Side-chain changes in a minibinder for a Digenea FERM domain-containing protein

Target sequence: MNKKCIDVDVVLLDSTTRCFHLLPRSPGHELYTMVVEHLQLVEYDYFDLEYINKDGLHCWLDHSKAINKQINISKRFLYSFVVKFYTPHPNLLEDELTRYLFALQIKIDLRSGRLQCSESTAALLAAFIVQGKK

Starting binder, 69 residues: SIGEAIIRLINAPVGDFVDDFEEFLNEILKEIIKLREEGKEENKKELEELEEAYKIFSPIFEYLKQLSQ

Structure prediction before any mutation:
Amino acid sequence: MNKKCIDVDVVLLDSTTRCFHLLPRSPGHELYTMVVEHLQLVEYDYFDLEYINKDGLHCWLDHSKAINKQINISKRFLYSFVVKFYTPHPNLLEDELTRYLFALQIKIDLRSGRLQCSESTAALLAAFIVQGKK
Amino acid sequence: SIGEAIIRLINAPVGDFVDDFEEFLNEILKEIIKLREEGKEENKKELEELEEAYKIFSPIFEYLKQLSQ
Repeated sequence: MNKKCIDVDVVLLDSTTRCFHLLPRSPGHELYTMVVEHLQLVEYDYFDLEYINKDGLHCWLDHSKAINKQINISKRFLYSFVVKFYTPHPNLLEDELTRYLFALQIKIDLRSGRLQCSESTAALLAAFIVQGKK
Repeated sequence: SIGEAIIRLINAPVGDFVDDFEEFLNEILKEIIKLREEGKEENKKELEELEEAYKIFSPIFEYLKQLSQ
């Protein structure tokens, strides 16, 4: 048991899910590093892992805490790799992968109605879709 | 139409996303201009909603343009 890995699923910005294998006492940062390495992402500081708890609230990965101390490891657990910080100067991003992932995040947030700055935007988009007019 | 533009935008591949976003904004603006020229009281609420949408989405589009530079 103490040598057995746990399985943690991560939803990536291309909508695919990848499973990562960790020791239960691995710090959260190890999972983050595995995802960053998998993506070969150089400008990783803008991104982080989040999950939705049992109350429906978004929670960030705690990078310093052991995985088994922050999630229920008796079940397969799901994180999402997301943009945490949008630089105010996107033209200064050096890597095309970073720019691509930012665009994917904006597209996801638009599609889901979850743009952080605008709950009224979500309602408006839903209204246009439902009405089907114009 | 606005409805057609938004469906295209949310279903578009990422490579087309900036252009589709511009088209979405242009359709909103076109409808705003049309409703302003008509000047009908019955359209005032729709006009206000479209103007609010344009104000919200325009800076997002500008950010996307900067991403593609």

The site on this FERM domain-containing protein was mostly helical. It combined nonpolar target residues such as P90, A103, I106 and L110 with the basic R99, K107 and R111, beside a loop carrying Y86 and T87. The binder met it with three helices.

None of these binders was made or tested, so all structures and binding effects are predictions. Each step altered the template, the best design up to that point, and was compared with it.

1. Given Q69N, the binder was predicted to bind about as well as before. Its terminal glutamine had made a backbone hydrogen bond to target R99, whereas the shorter asparagine only grazed that residue. The bond apparently mattered little, and the template was kept.

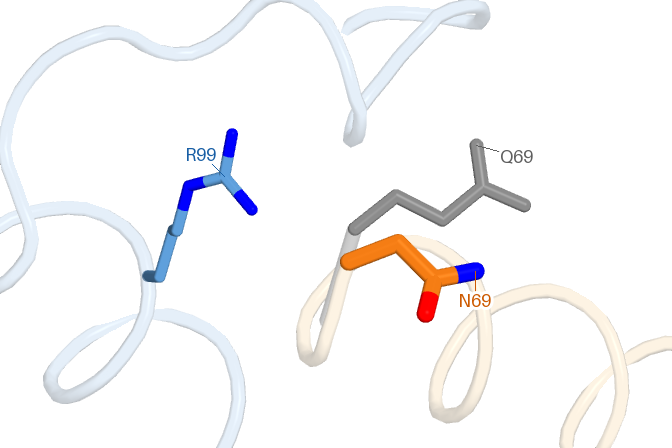
Binder change Q69N beside target R99, with the old side chain gray, the new one orange and target residues blue. These views use one predicted model apiece and draw its polar contacts as dashes; the text goes by what most predictions agree on, which may be fewer bonds.

2. For I6F with L50M, the prediction was tighter binding. In helix 1, I6 had only brushed target I129, while the larger phenylalanine packed against target L110 and I129. In helix 3, M50 kept leucine's contact with target F128 and added L124. Fuller nonpolar packing was a plausible cause, though neither change was tried alone. Both entered the template.

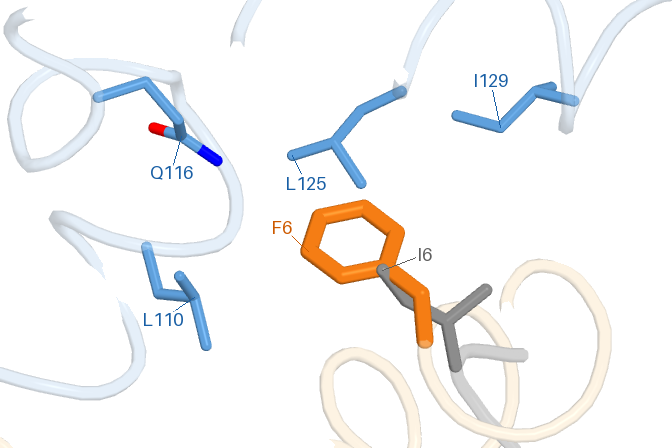
Binder change I6F with target L110, Q116, L125 and I129.

3. As far as predicted binding went, S68M was beneficial. Near the end of helix 3, a glancing contact with target R99 gave way to an equally light one with target A103, which hardly explained the gain. Elsewhere, binder F21, F24 and I56 picked up packing on target L110, F128 and T121, respectively, while some other contacts lapsed. S68M was carried forward.

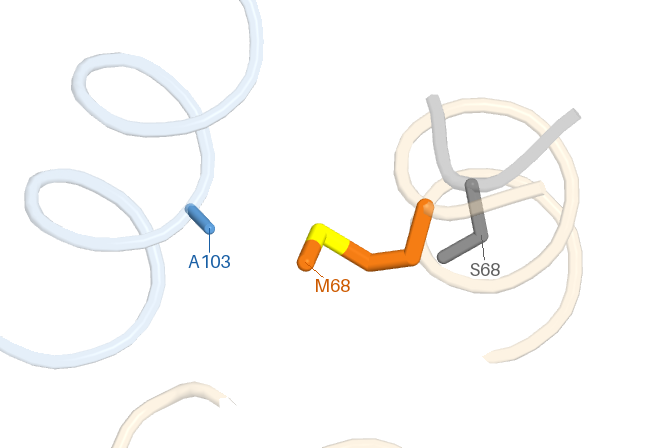
Binder change S68M beside target A103.

4. With G3H and Y63V, modelled binding deteriorated sharply. In helix 3, Y63 had packed against target Y86, T87, P90 and I106 and hydrogen-bonded to the T87 backbone. The small valine scarcely reached P90 and I106. In helix 1, histidine replaced glycine's backbone hydrogen bond to target Q131 with packing and a hydrogen bond at target G132. Losing the tyrosine seemed the likelier cause, but the pair left that open. Neither change was kept.

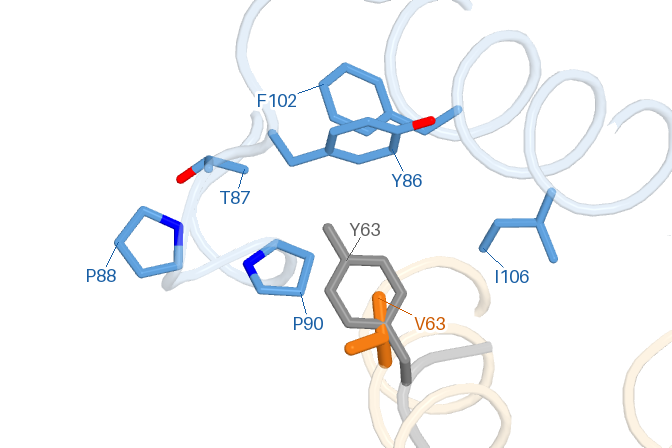
Binder change Y63V with target Y86, T87, P88, P90, F102 and I106.

5. The takeaway for I2F with F17D was that computed binding held steady. F2 lay against target F128, as isoleucine had. In helix 2, aspartate gave up the packing of F17 on target A103, I106, K107 and L110 but formed a salt bridge with K107. The charge pair may have offset the lost ring. The template stayed as it was.

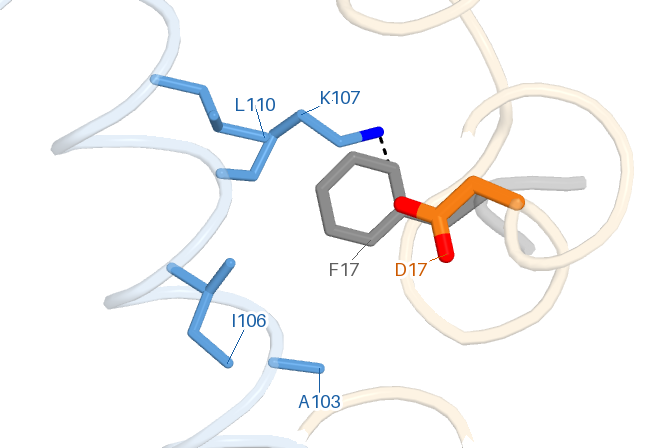
Binder change F17D with target A103, I106, K107 and L110.

6. Given Q66F, the binder was expected to bind much as the template did. Glutamine in helix 3 had skimmed target P90 and N91, and phenylalanine packed against target P90 and F128. The pose shifted, however, and binder I2 and F6 lost packing, perhaps cancelling any gain. The change was set aside.

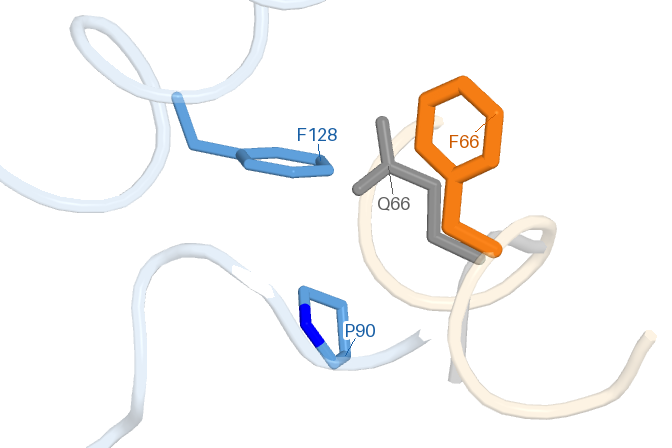
Binder change Q66F with target P90 and F128, the old binder laid onto the new pose.

7. For Y63H, the prediction was far looser binding. Histidine still rested on target P90 but lost the packing on target Y86, T87 and I106, along with the hydrogen bond to the T87 backbone. This single change suggested that a smaller, more polar ring could not span the space tyrosine had filled. The template kept Y63.

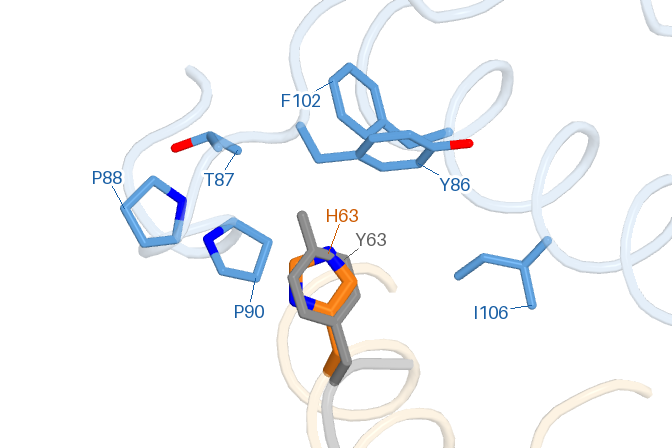
Binder change Y63H with target Y86, T87, P88, P90, F102 and I106.

8. In terms of modelled binding, A53S was roughly neutral. Alanine in helix 3 had touched target F128, while the more polar serine made no lasting contact. Binder F24 also left F128, so this patch appeared to contribute little. The change was not adopted.

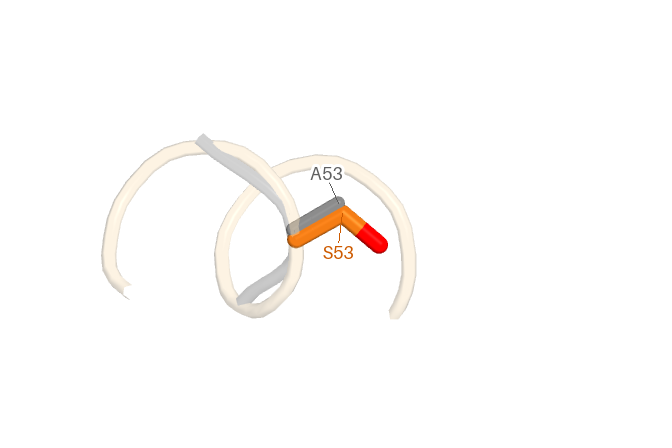
Binder change A53S, the old binder laid onto the new pose, with no target residue near enough to draw.

9. With I56V and L67Q, both in helix 3, predicted binding fell far below the template's. Position 56 moved from target T121 to C117. L67 had packed against target P90, R99, F102 and A103; glutamine kept P90 and R99 and hydrogen-bonded to the latter, but lost F102 and A103. Polar bonds may have been a poor substitute for nonpolar packing, although the two changes were not separated. Both were dropped.

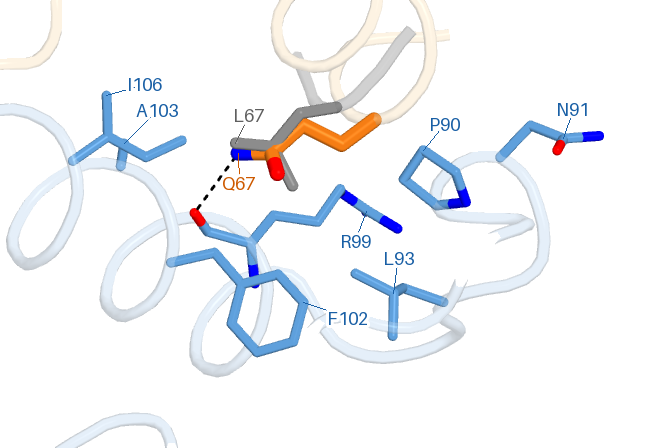
Binder change L67Q with target P90, N91, L93, R99, F102, A103 and I106.

10. The upshot of I2S was little movement in predicted binding. Serine lost isoleucine's contact with target F128, while binder F6 regained target L110. A nonpolar side chain at the start of helix 1 thus seemed dispensable. The template was unchanged.

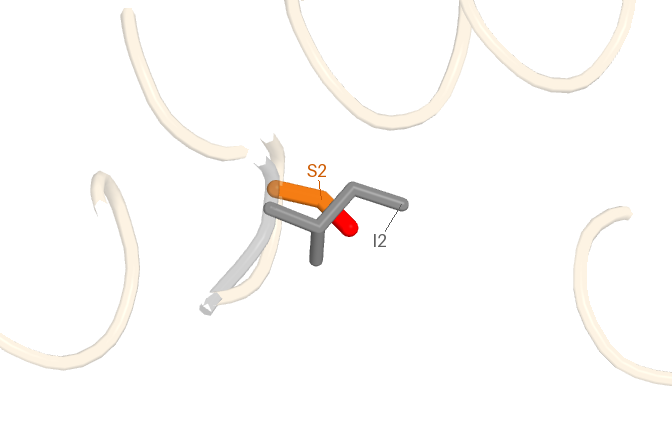
Binder change I2S, the old binder laid onto the new pose, with no target residue near enough to draw.

11. Given Y63S and L67V, the binder was predicted to bind far worse. The original pair had covered target Y86, T87, P90, R99, F102, A103 and I106. The variant could not be placed reliably, so its contacts were unknown. Shrinking both side chains probably removed much of the anchoring of helix 3, and neither change was kept.

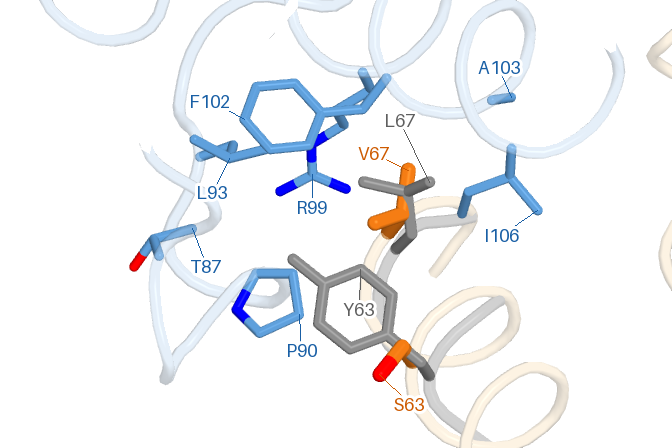
Binder changes Y63S and L67V with target T87, P90, L93, R99, F102, A103 and I106.

12. For A12S, computed binding was much like the template's. This loop residue hydrogen-bonded to target K107 through its backbone both before and after, an interaction that presumably suited either small side chain. Alanine was retained.

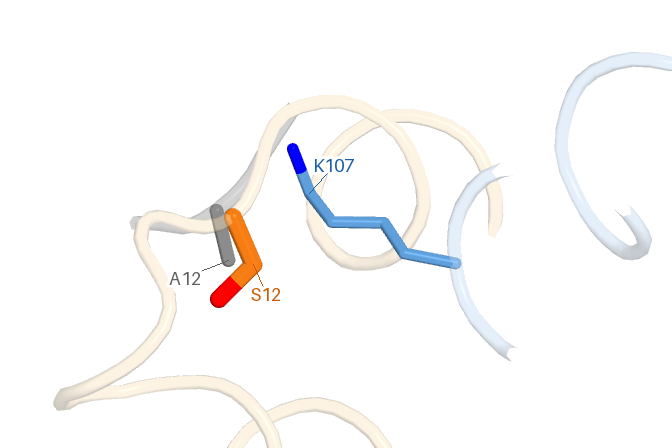
Binder change A12S beside target K107, the old binder laid onto the new pose.

13. As far as predicted binding went, Y63M was strongly detrimental. Methionine preserved packing on target Y86, P90 and I106, but neither packed on target T87 nor bonded to its backbone. Nonpolar bulk alone therefore seemed insufficient without tyrosine's rigid ring, its hydroxyl, or both. Y63 stayed.

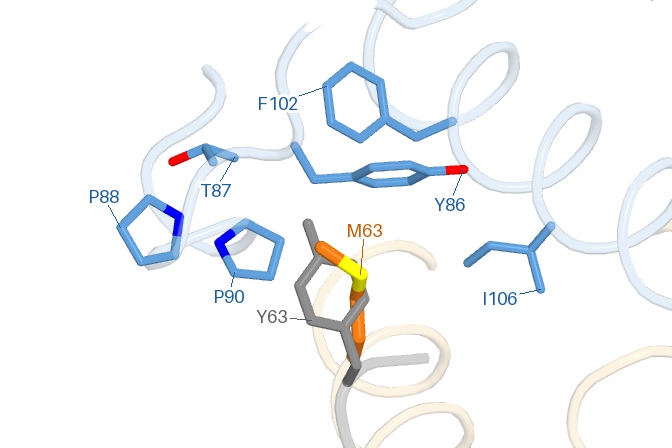
Binder change Y63M with target Y86, T87, P88, P90, F102 and I106.

14. With I2Q and L9D, modelled binding deteriorated. Position 2 left target F128 for a faint contact with target H38, and aspartate lost leucine's packing on target L110. The pose shifted, and binder I10 also lost L110. Since position 2 had tolerated serine, a charge facing nonpolar L110 was the more probable cause, though it was not tried alone. The template was kept.

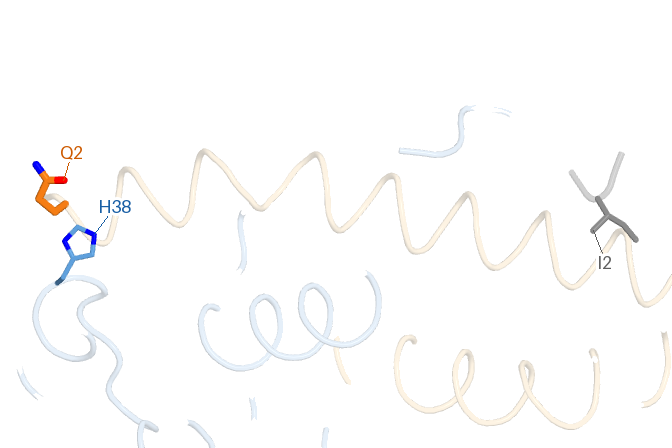
Binder change I2Q beside target H38, the old binder laid onto the new pose.

15. The takeaway for Q69H was that expected binding stayed about level. Glutamine had only brushed target N91 and R99, and histidine found no steady partner. As in step 1, the last residue appeared to matter little, and the change was not retained.

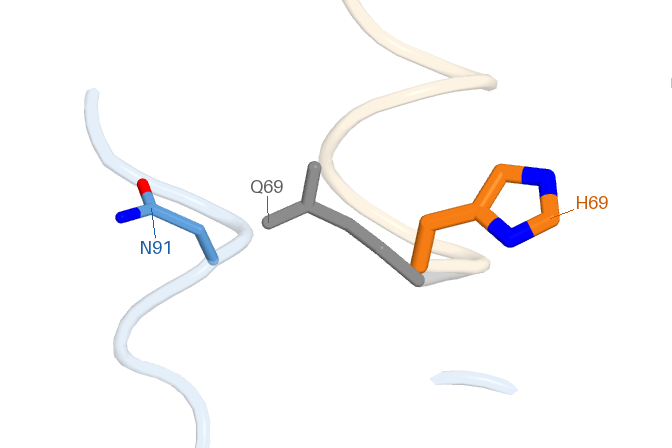
Binder change Q69H beside target N91.

16. Given F17M, the binder was predicted to bind better. Methionine kept the contacts with target A103 and K107 but lost I106 and L110. Meanwhile, binder V14 gained packing on target A103, and binder Q66 on target P90. A flexible side chain may have let the helices settle more favorably, though the contacts at position 17 alone did not explain the gain. F17M entered the template.

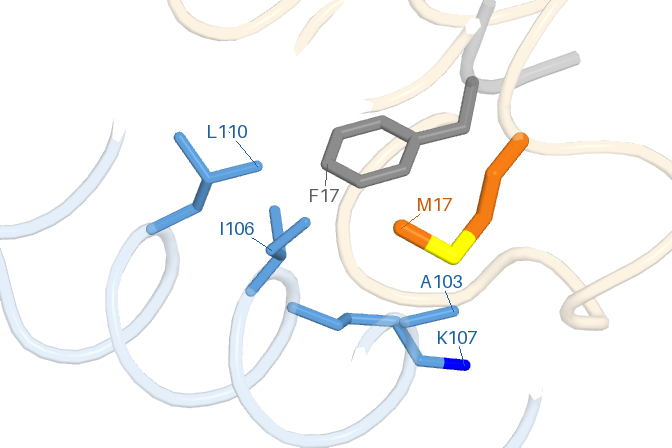
Binder change F17M with target A103, I106, K107 and L110.

The best design carried I6F, F17M, L50M and S68M, and was predicted to bind far better than the starting binder, with a confidently modelled interface.

Final sequence: SIGEAFIRLINAPVGDMVDDFEEFLNEILKEIIKLREEGKEENKKELEEMEEAYKIFSPIFEYLKQLMQ

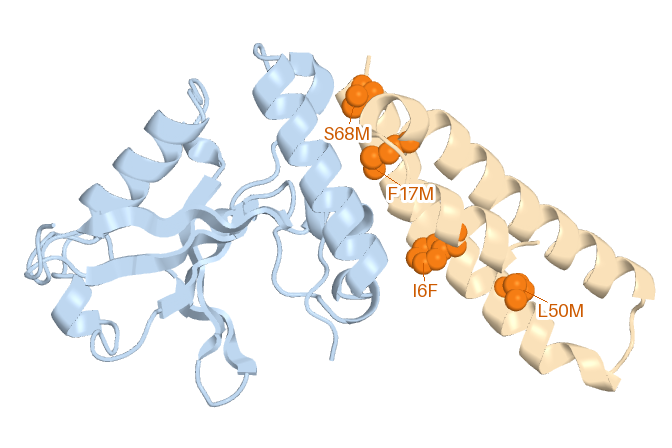
The whole final complex, with the target pale blue, the binder pale orange and the side chains that differ from the start as orange spheres.

For this target, the predictions most clearly favored tyrosine at binder position 63, packed among target Y86, T87, P90 and I106 and hydrogen-bonded to the T87 backbone. Leucine at 67 appeared to suit the adjoining nonpolar surface, although it was only changed in pairs. Nonpolar side chains carried most of the remaining interface: binder L9, I10, F21 and F57 around target L110, binder I60 on target L115, and binder V14 on target Y100, A103 and L104. At binder position 17, methionine was preferred to phenylalanine. The F6 and M50 pair and M68 were also favored, though none was among the final design's main contacts.

Binder positions 2, 12, 53, 66 and 69 each accepted substitution with little predicted effect. The predictions argued against replacing Y63, even with histidine or methionine, and, less certainly, against a smaller or polar residue at 67 or a negative charge at 9.